The target is a DUF2093 domain-containing protein from Alphaproteobacteria, possibly one domain of a longer chain. The binder, a nanobody (VHH), sits against a mostly helical site bordered by strand and loop residues.

Target sequence: MNPPPRPHREAVLRYDTPDFDILQPGDFVRCAVSDRPIPLDRLHYWSVELQEAYAAPEYMTQRWVETREAGA

Starting nanobody: QLQLQESGPGLVKPSETLSLTCTVSGGSSSGSYIFLSWIRQPPGKGLEWIGHIDEDGETYYNPSLENRVTISVDTSKNQFSLKLSSVTAADTAVYYCARWEYDKFTKWLSSYRGQGTLVTVSS

The site's helical part runs from target P57 to E69 and mixes nonpolar side chains (M60, W64, V65) with polar ones (E58, T61, Q62, E66). Target Y45 and W46 lie on a strand, while T17, P18, H44 and V48 lie in loops.

All structures and outcomes here come from computed models of the complex, with nothing measured. Numbering is sequential along each chain and follows no antibody scheme. Each step edits the working design, the best nanobody up to that point.

## Step 1: W100V

Q: What happens when W100V puts a small, branched side chain into CDR3?

A: Predicted affinity is lower, so W100 stays. The tryptophan rests against target T61, W64 and V65, whereas the valine variant cannot be placed reliably on the target. Valine may be too short to reach this patch.

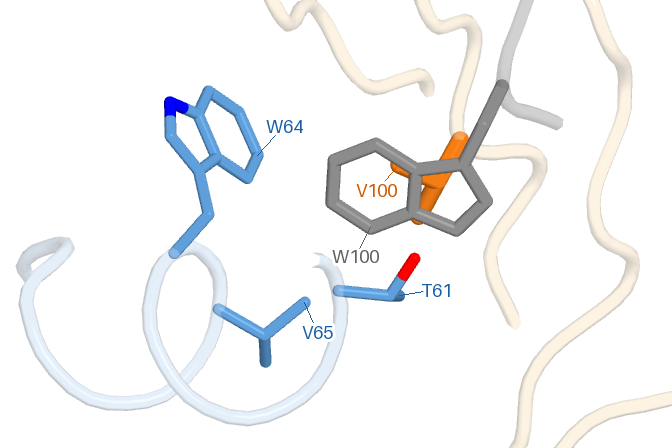
W100V is shown with target T61, W64 and V65, with the old side chain gray, the new one orange and target residues blue. In every panel, a dashed line is a polar contact in that particular model; only those that persist from model to model count as bonds in the text.

## Step 2: H52Y

Q: How does a larger ring in CDR2, H52Y, fare?

A: It is predicted to be harmful and is dropped. Binder H52 lies against target E58 and T61 and hydrogen-bonds to T61. Tyrosine yields no dependable model of the complex, perhaps because it cannot make that bond in the same space.

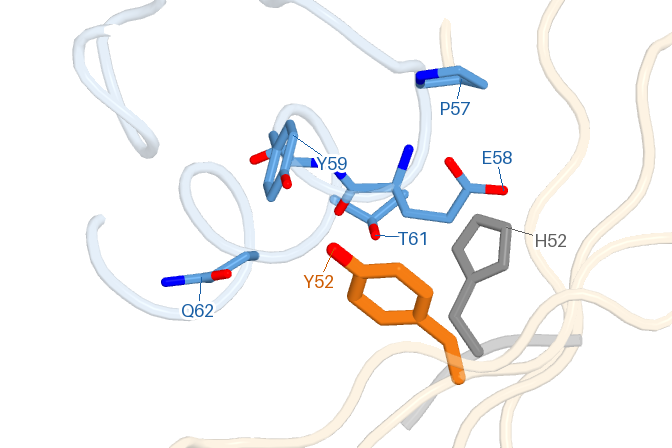
H52Y is shown near target P57, E58, T61 and Q62.

## Step 3: L109F

Q: What does L109F do by making this CDR3 position aromatic?

A: It brings a predicted loss, and leucine remains. Binder L109 touches target M60, but with phenylalanine the nanobody's placement becomes uncertain. Both are hydrophobic, so the ring's size or shape is the likelier problem.

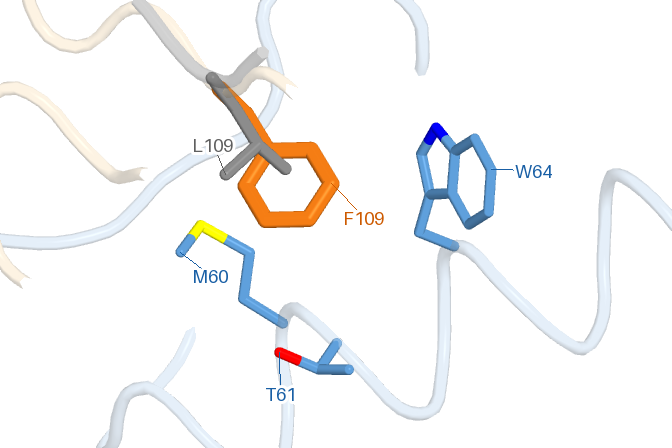
L109F is shown with target M60, T61 and W64.

## Step 4: W100Y

Q: What comes of exchanging one CDR3 aromatic for another with W100Y?

A: The variant is inferior by the score and is set aside. Tryptophan's contacts with target T61, W64 and V65 give way to an unreliable model. An aromatic ring alone seems insufficient, and the hydroxyl may suit this largely nonpolar patch poorly.

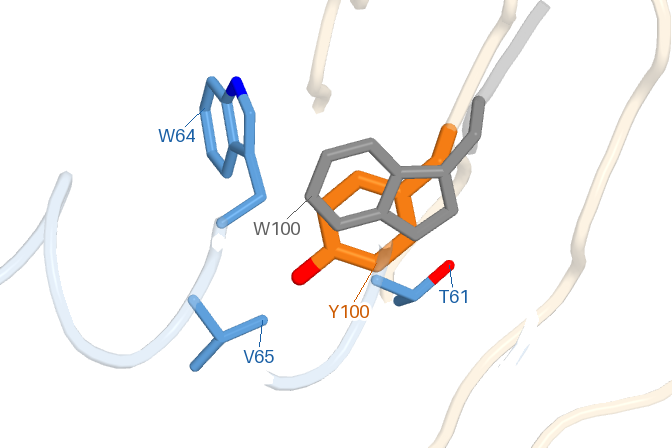
W100Y is shown beside target T61, W64 and V65.

## Step 5: Y60L

Q: How does CDR2 respond to Y60L?

A: The edit is predicted to be harmful, so tyrosine is retained. Binder Y60 lies against target E58, and no trustworthy arrangement emerges with leucine. A flat ring with a polar tip may be a better neighbour for glutamate.

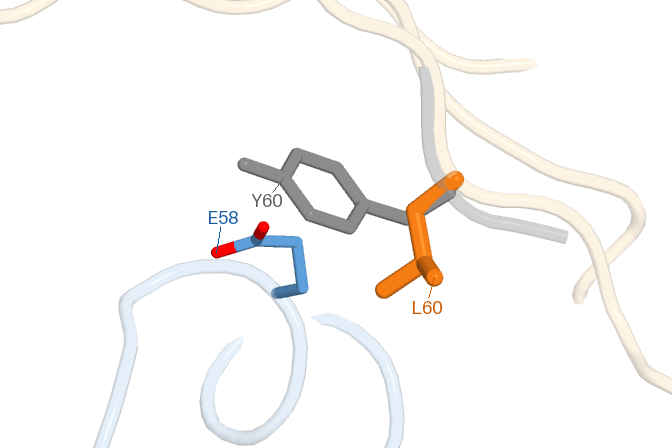
Y60L is shown next to target E58.

## Step 6: Y33E

Q: What follows when Y33E places an acidic side chain in CDR1?

A: Predicted affinity is higher, and Y33E enters the working design. The tyrosine only grazes target Y45, while glutamate rests against it and forms a hydrogen bond. That bond plausibly explains the gain, as a carboxylate is a good acceptor. Elsewhere, binder W49 gains a hydrogen bond to target T61, and binder L47 loses contact with target E69.

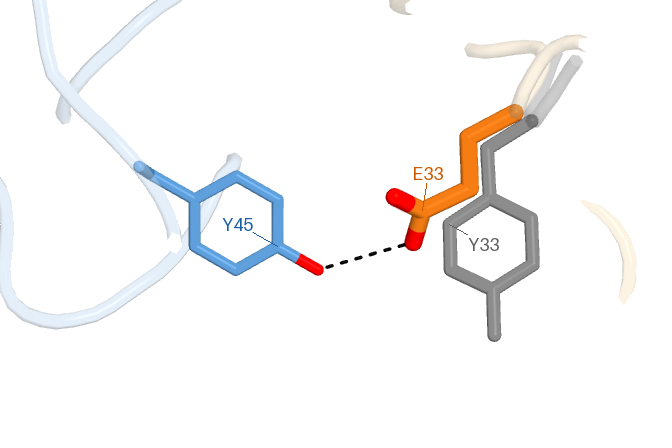
Y33E is shown with target Y45.

## Step 7: L109I

Q: What is the effect of L109I, which swaps a CDR3 leucine for its isomer?

A: It is a predicted loss and is not kept. In the working design, binder L109 contacts target M60 and W64, but isoleucine only brushes M60. Branching closer to the backbone appears to cost it reach in this setting.

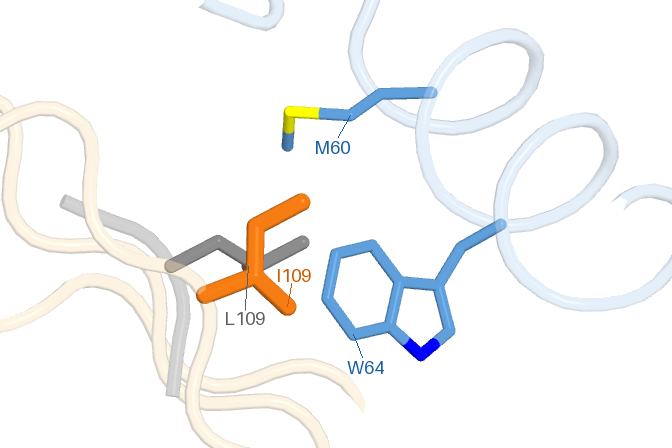
L109I is shown with target M60 and W64.

## Step 8: W100L

Q: How does W100L, a medium-sized aliphatic replacement in CDR3, compare?

A: It gives a large predicted gain and joins Y33E in the working design. Leucine keeps the contacts with target T61 and W64 and gives up V65. Binder W49 now meets target E66, with a backbone hydrogen bond as well, and binder K107 reaches target T17. Binder H52 loses contact with target P57.

Leucine may let the surfaces settle together, being less bulky than the aromatics yet longer than valine. Valine and tyrosine were tried without Y33E, however, so the comparison is imperfect.

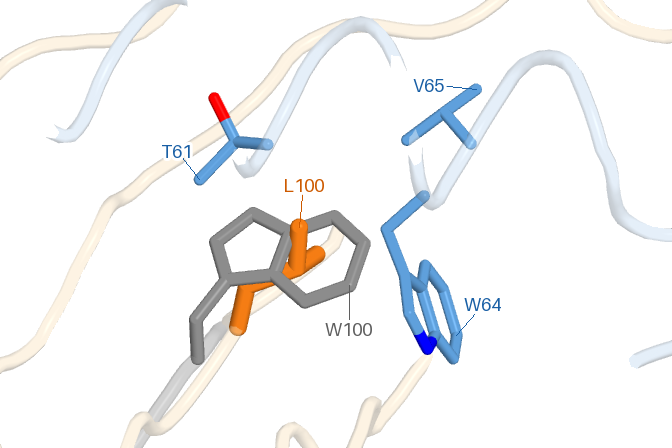
W100L is shown against target T61, W64 and V65.

## Step 9: K107F

Q: What happens when K107F trades a CDR3 charge for a ring?

A: Predicted affinity is lower, and lysine stays. Binder K107 contacts target T17 and W46. Phenylalanine keeps W46 but exchanges T17 for target P18 and H44, while binder L109 comes away from target M60. The new contacts apparently do not repay the lost packing or charge.

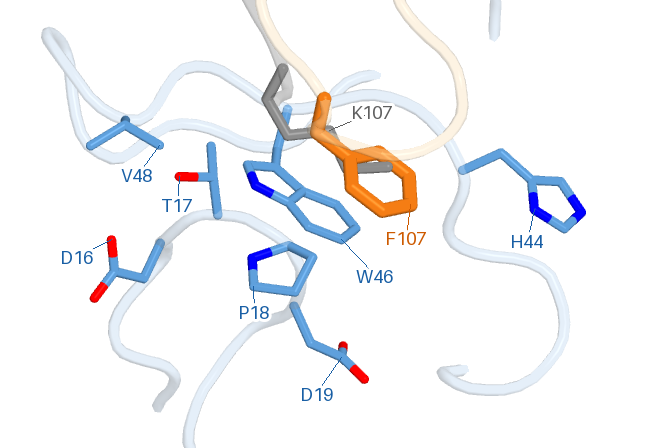
K107F is shown among target T17, P18, H44 and W46.

## Step 10: Y102L

Q: What does Y102L do by removing a ring and its hydroxyl from CDR3?

A: It is predicted to be harmful and is discarded. Leucine touches target Y45 and M60 as tyrosine does, but binder K107 loses target T17 and binder L109 loses target M60. The tyrosine may help position the rest of the loop.

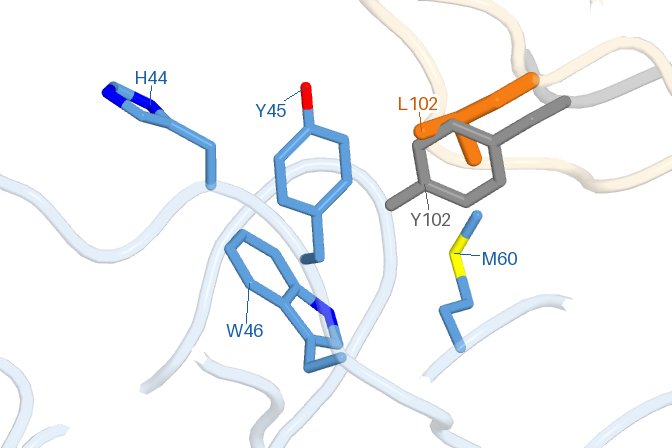
Y102L is shown with target H44, Y45, W46 and M60.

## Step 11: K107I

Q: How does K107I, a branched hydrophobic edit in CDR3, turn out?

A: Predicted affinity is much lower, so the edit is dropped. Isoleucine keeps lysine's contacts with target T17 and W46 and adds V48, and binder F105 gains target P18. Along the helix, though, binder F35 loses target T61, and binder W49 loses its hydrogen bond to T61 and its packing against target E66. Extra contact at the loops seems to come at the helix's expense.

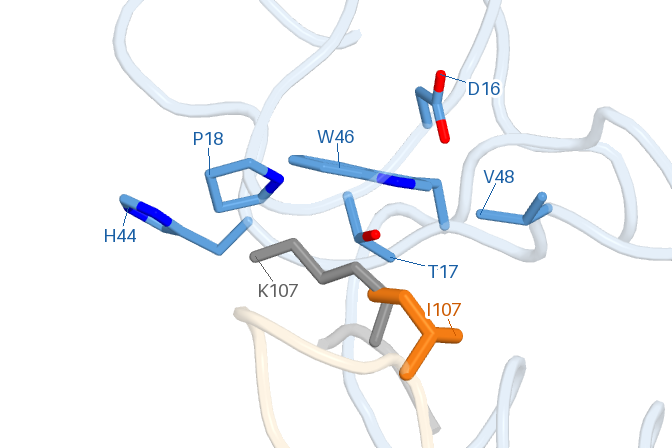
K107I is shown near target T17, P18, W46 and V48.

## Step 12: F35H

Q: What results from F35H, which makes a CDR1 ring smaller and more polar?

A: The result is a large predicted loss, and F35 stays. Phenylalanine sits against target P57 and T61, while histidine leaves the complex without a reliable arrangement. Proline often pairs well with a nonpolar aromatic face, which histidine may imitate poorly.

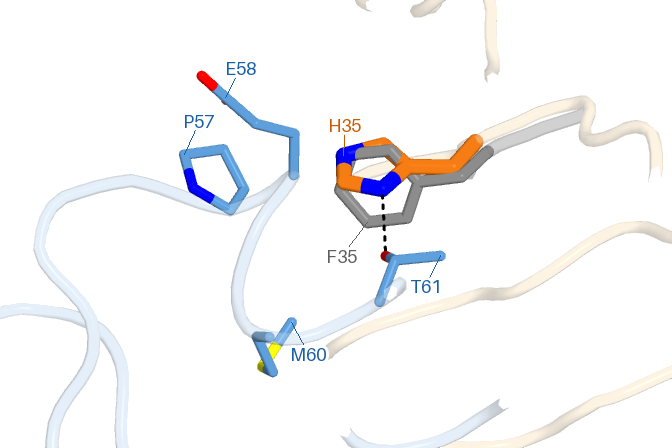
F35H is shown with target P57, E58, M60 and T61.

## Step 13: K107L

Q: What about leucine in place of the CDR3 lysine, K107L?

A: It is inferior by the score and is not adopted. Both side chains touch target T17 and W46, so the contacts do not explain the difference. Lysine's charge may suit the nearby acidic target residues D16 and D19, though no salt bridge is seen.

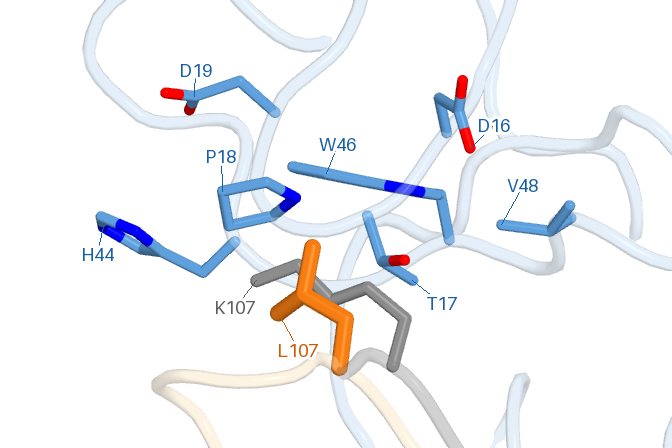
K107L is shown near target D16, T17, D19 and W46.

## Step 14: S111V

Q: How does S111V, near the end of CDR3, affect the design?

A: Predicted affinity is lower, so serine remains. Either residue contacts target W64, but with valine, binder L109 parts from target M60. The added bulk may nudge the loop out of position.

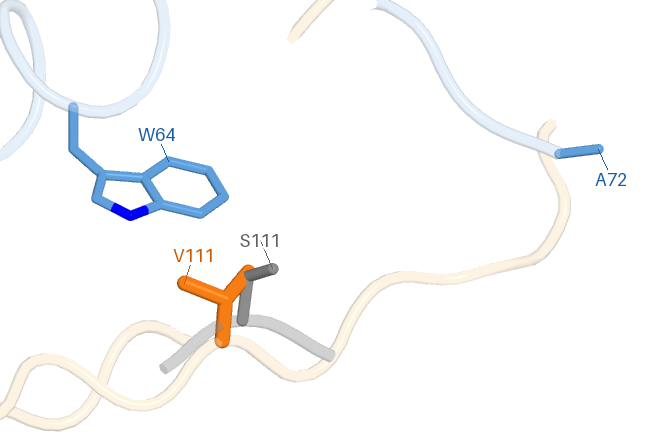
S111V is shown with target W64 and A72.

## Step 15: L109I

Q: What does L109I do now that CDR3 carries L100?

A: It is predicted to be helpful and enters the working design. Isoleucine now contacts target M60 and W64, just as leucine does, while binder Q41 loses contact with target A70. These contacts do not explain the gain. Still, the background differs from step 7 only by W100L, which suggests that the smaller residue at binder position 100 lets isoleucine fit.

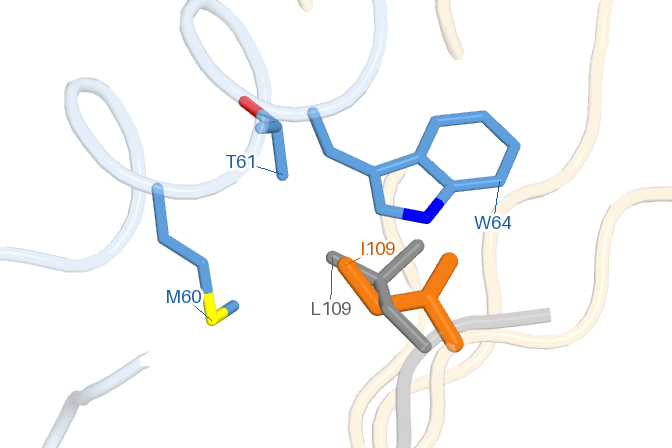
L109I is shown beside target M60, T61 and W64.

## Step 16: F105L

Q: What changes when F105L replaces a CDR3 ring with leucine?

A: The edit is predicted to be harmless but offers no clear gain, so F105 stays. Both side chains only skim target T17 and P18, consistent with a position at the edge of the interface.

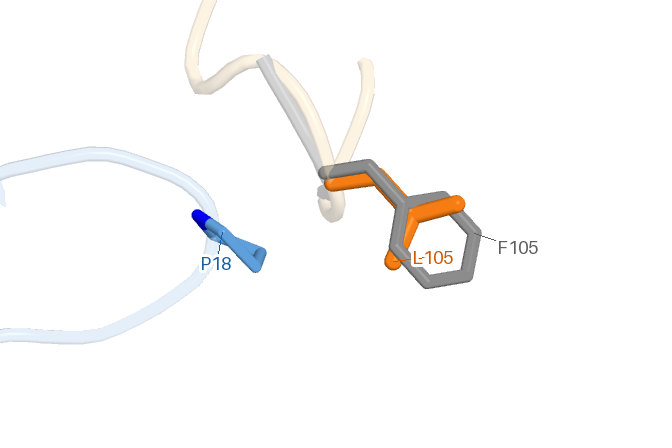
F105L is shown next to target P18.

## Step 17: F35Q

Q: How does a flexible amide in CDR1, F35Q, fare?

A: It is far inferior by the score and is dropped. Phenylalanine covers target P57 and T61, whereas the glutamine variant has no convincing placement. Together with F35H, this suggests that the spot prefers a nonpolar side chain.

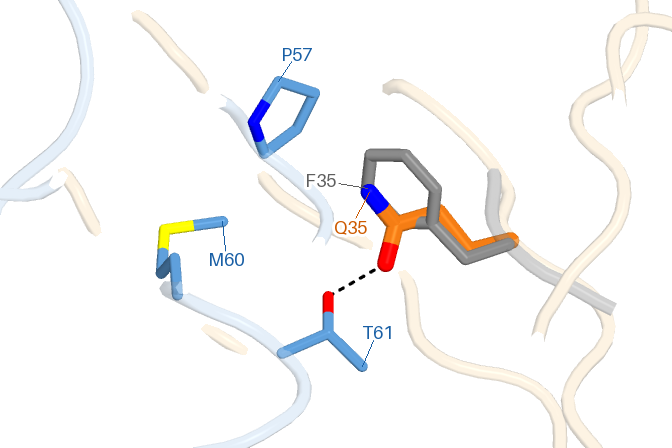
F35Q is shown with target P57, M60 and T61.

## Step 18: Y102L

Q: What does Y102L do with I109 present in CDR3?

A: It is again a predicted loss, and tyrosine stays. Contacts with target Y45 and M60 persist, but binder W49 loses its hydrogen bond to target T61, binder L100 loses target W64, and binder K107 loses target T17. As in step 10, the tyrosine seems to support contacts beyond its own.

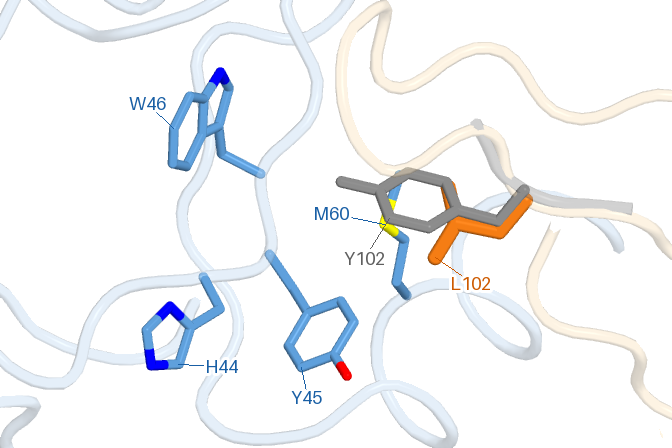
Y102L is shown among target H44, Y45, W46 and M60.

## The final design

The best design of the series is Y33E/W100L/L109I. It is far superior to the start by the score, and its interface is modelled with confidence.

Final nanobody: QLQLQESGPGLVKPSETLSLTCTVSGGSSSGSEIFLSWIRQPPGKGLEWIGHIDEDGETYYNPSLENRVTISVDTSKNQFSLKLSSVTAADTAVYYCARLEYDKFTKWISSYRGQGTLVTVSS

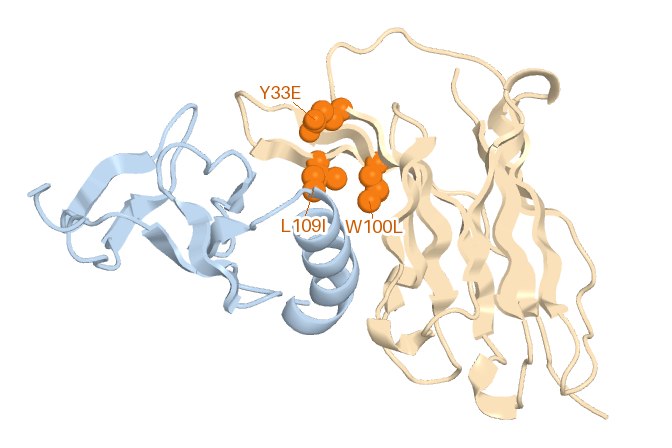
The whole final complex is shown with the target pale blue, the binder pale orange and the side chains that differ from the start as orange spheres.

## What this target wants

The predictions favor medium-sized aliphatic side chains against target M60, T61 and W64: leucine at binder position 100 and, once that is present, isoleucine at 109. Beside them, small S111 is preferred to valine.

Around this core, they favor binder F35 against target P57 and T61, binder Y60 against target E58, and binder Y102 against target Y45 and M60. Modelled hydrogen bonds link binder E33 to target Y45, binder H52 and W49 to target T61, and binder W49 and N62 to target E66. Framework residues I39, L47 and W49 also line the target helix, though no framework edit was tested.

The predictions argue against polar replacements for binder F35, hydrophobic replacements for K107, leucine at 60 or 102, tyrosine at 52, valine or tyrosine at 100, and phenylalanine at 109. They favor preserving the fit along the helix over adding contacts at the target's loops, and an edit's value can reverse when another residue on the same patch changes.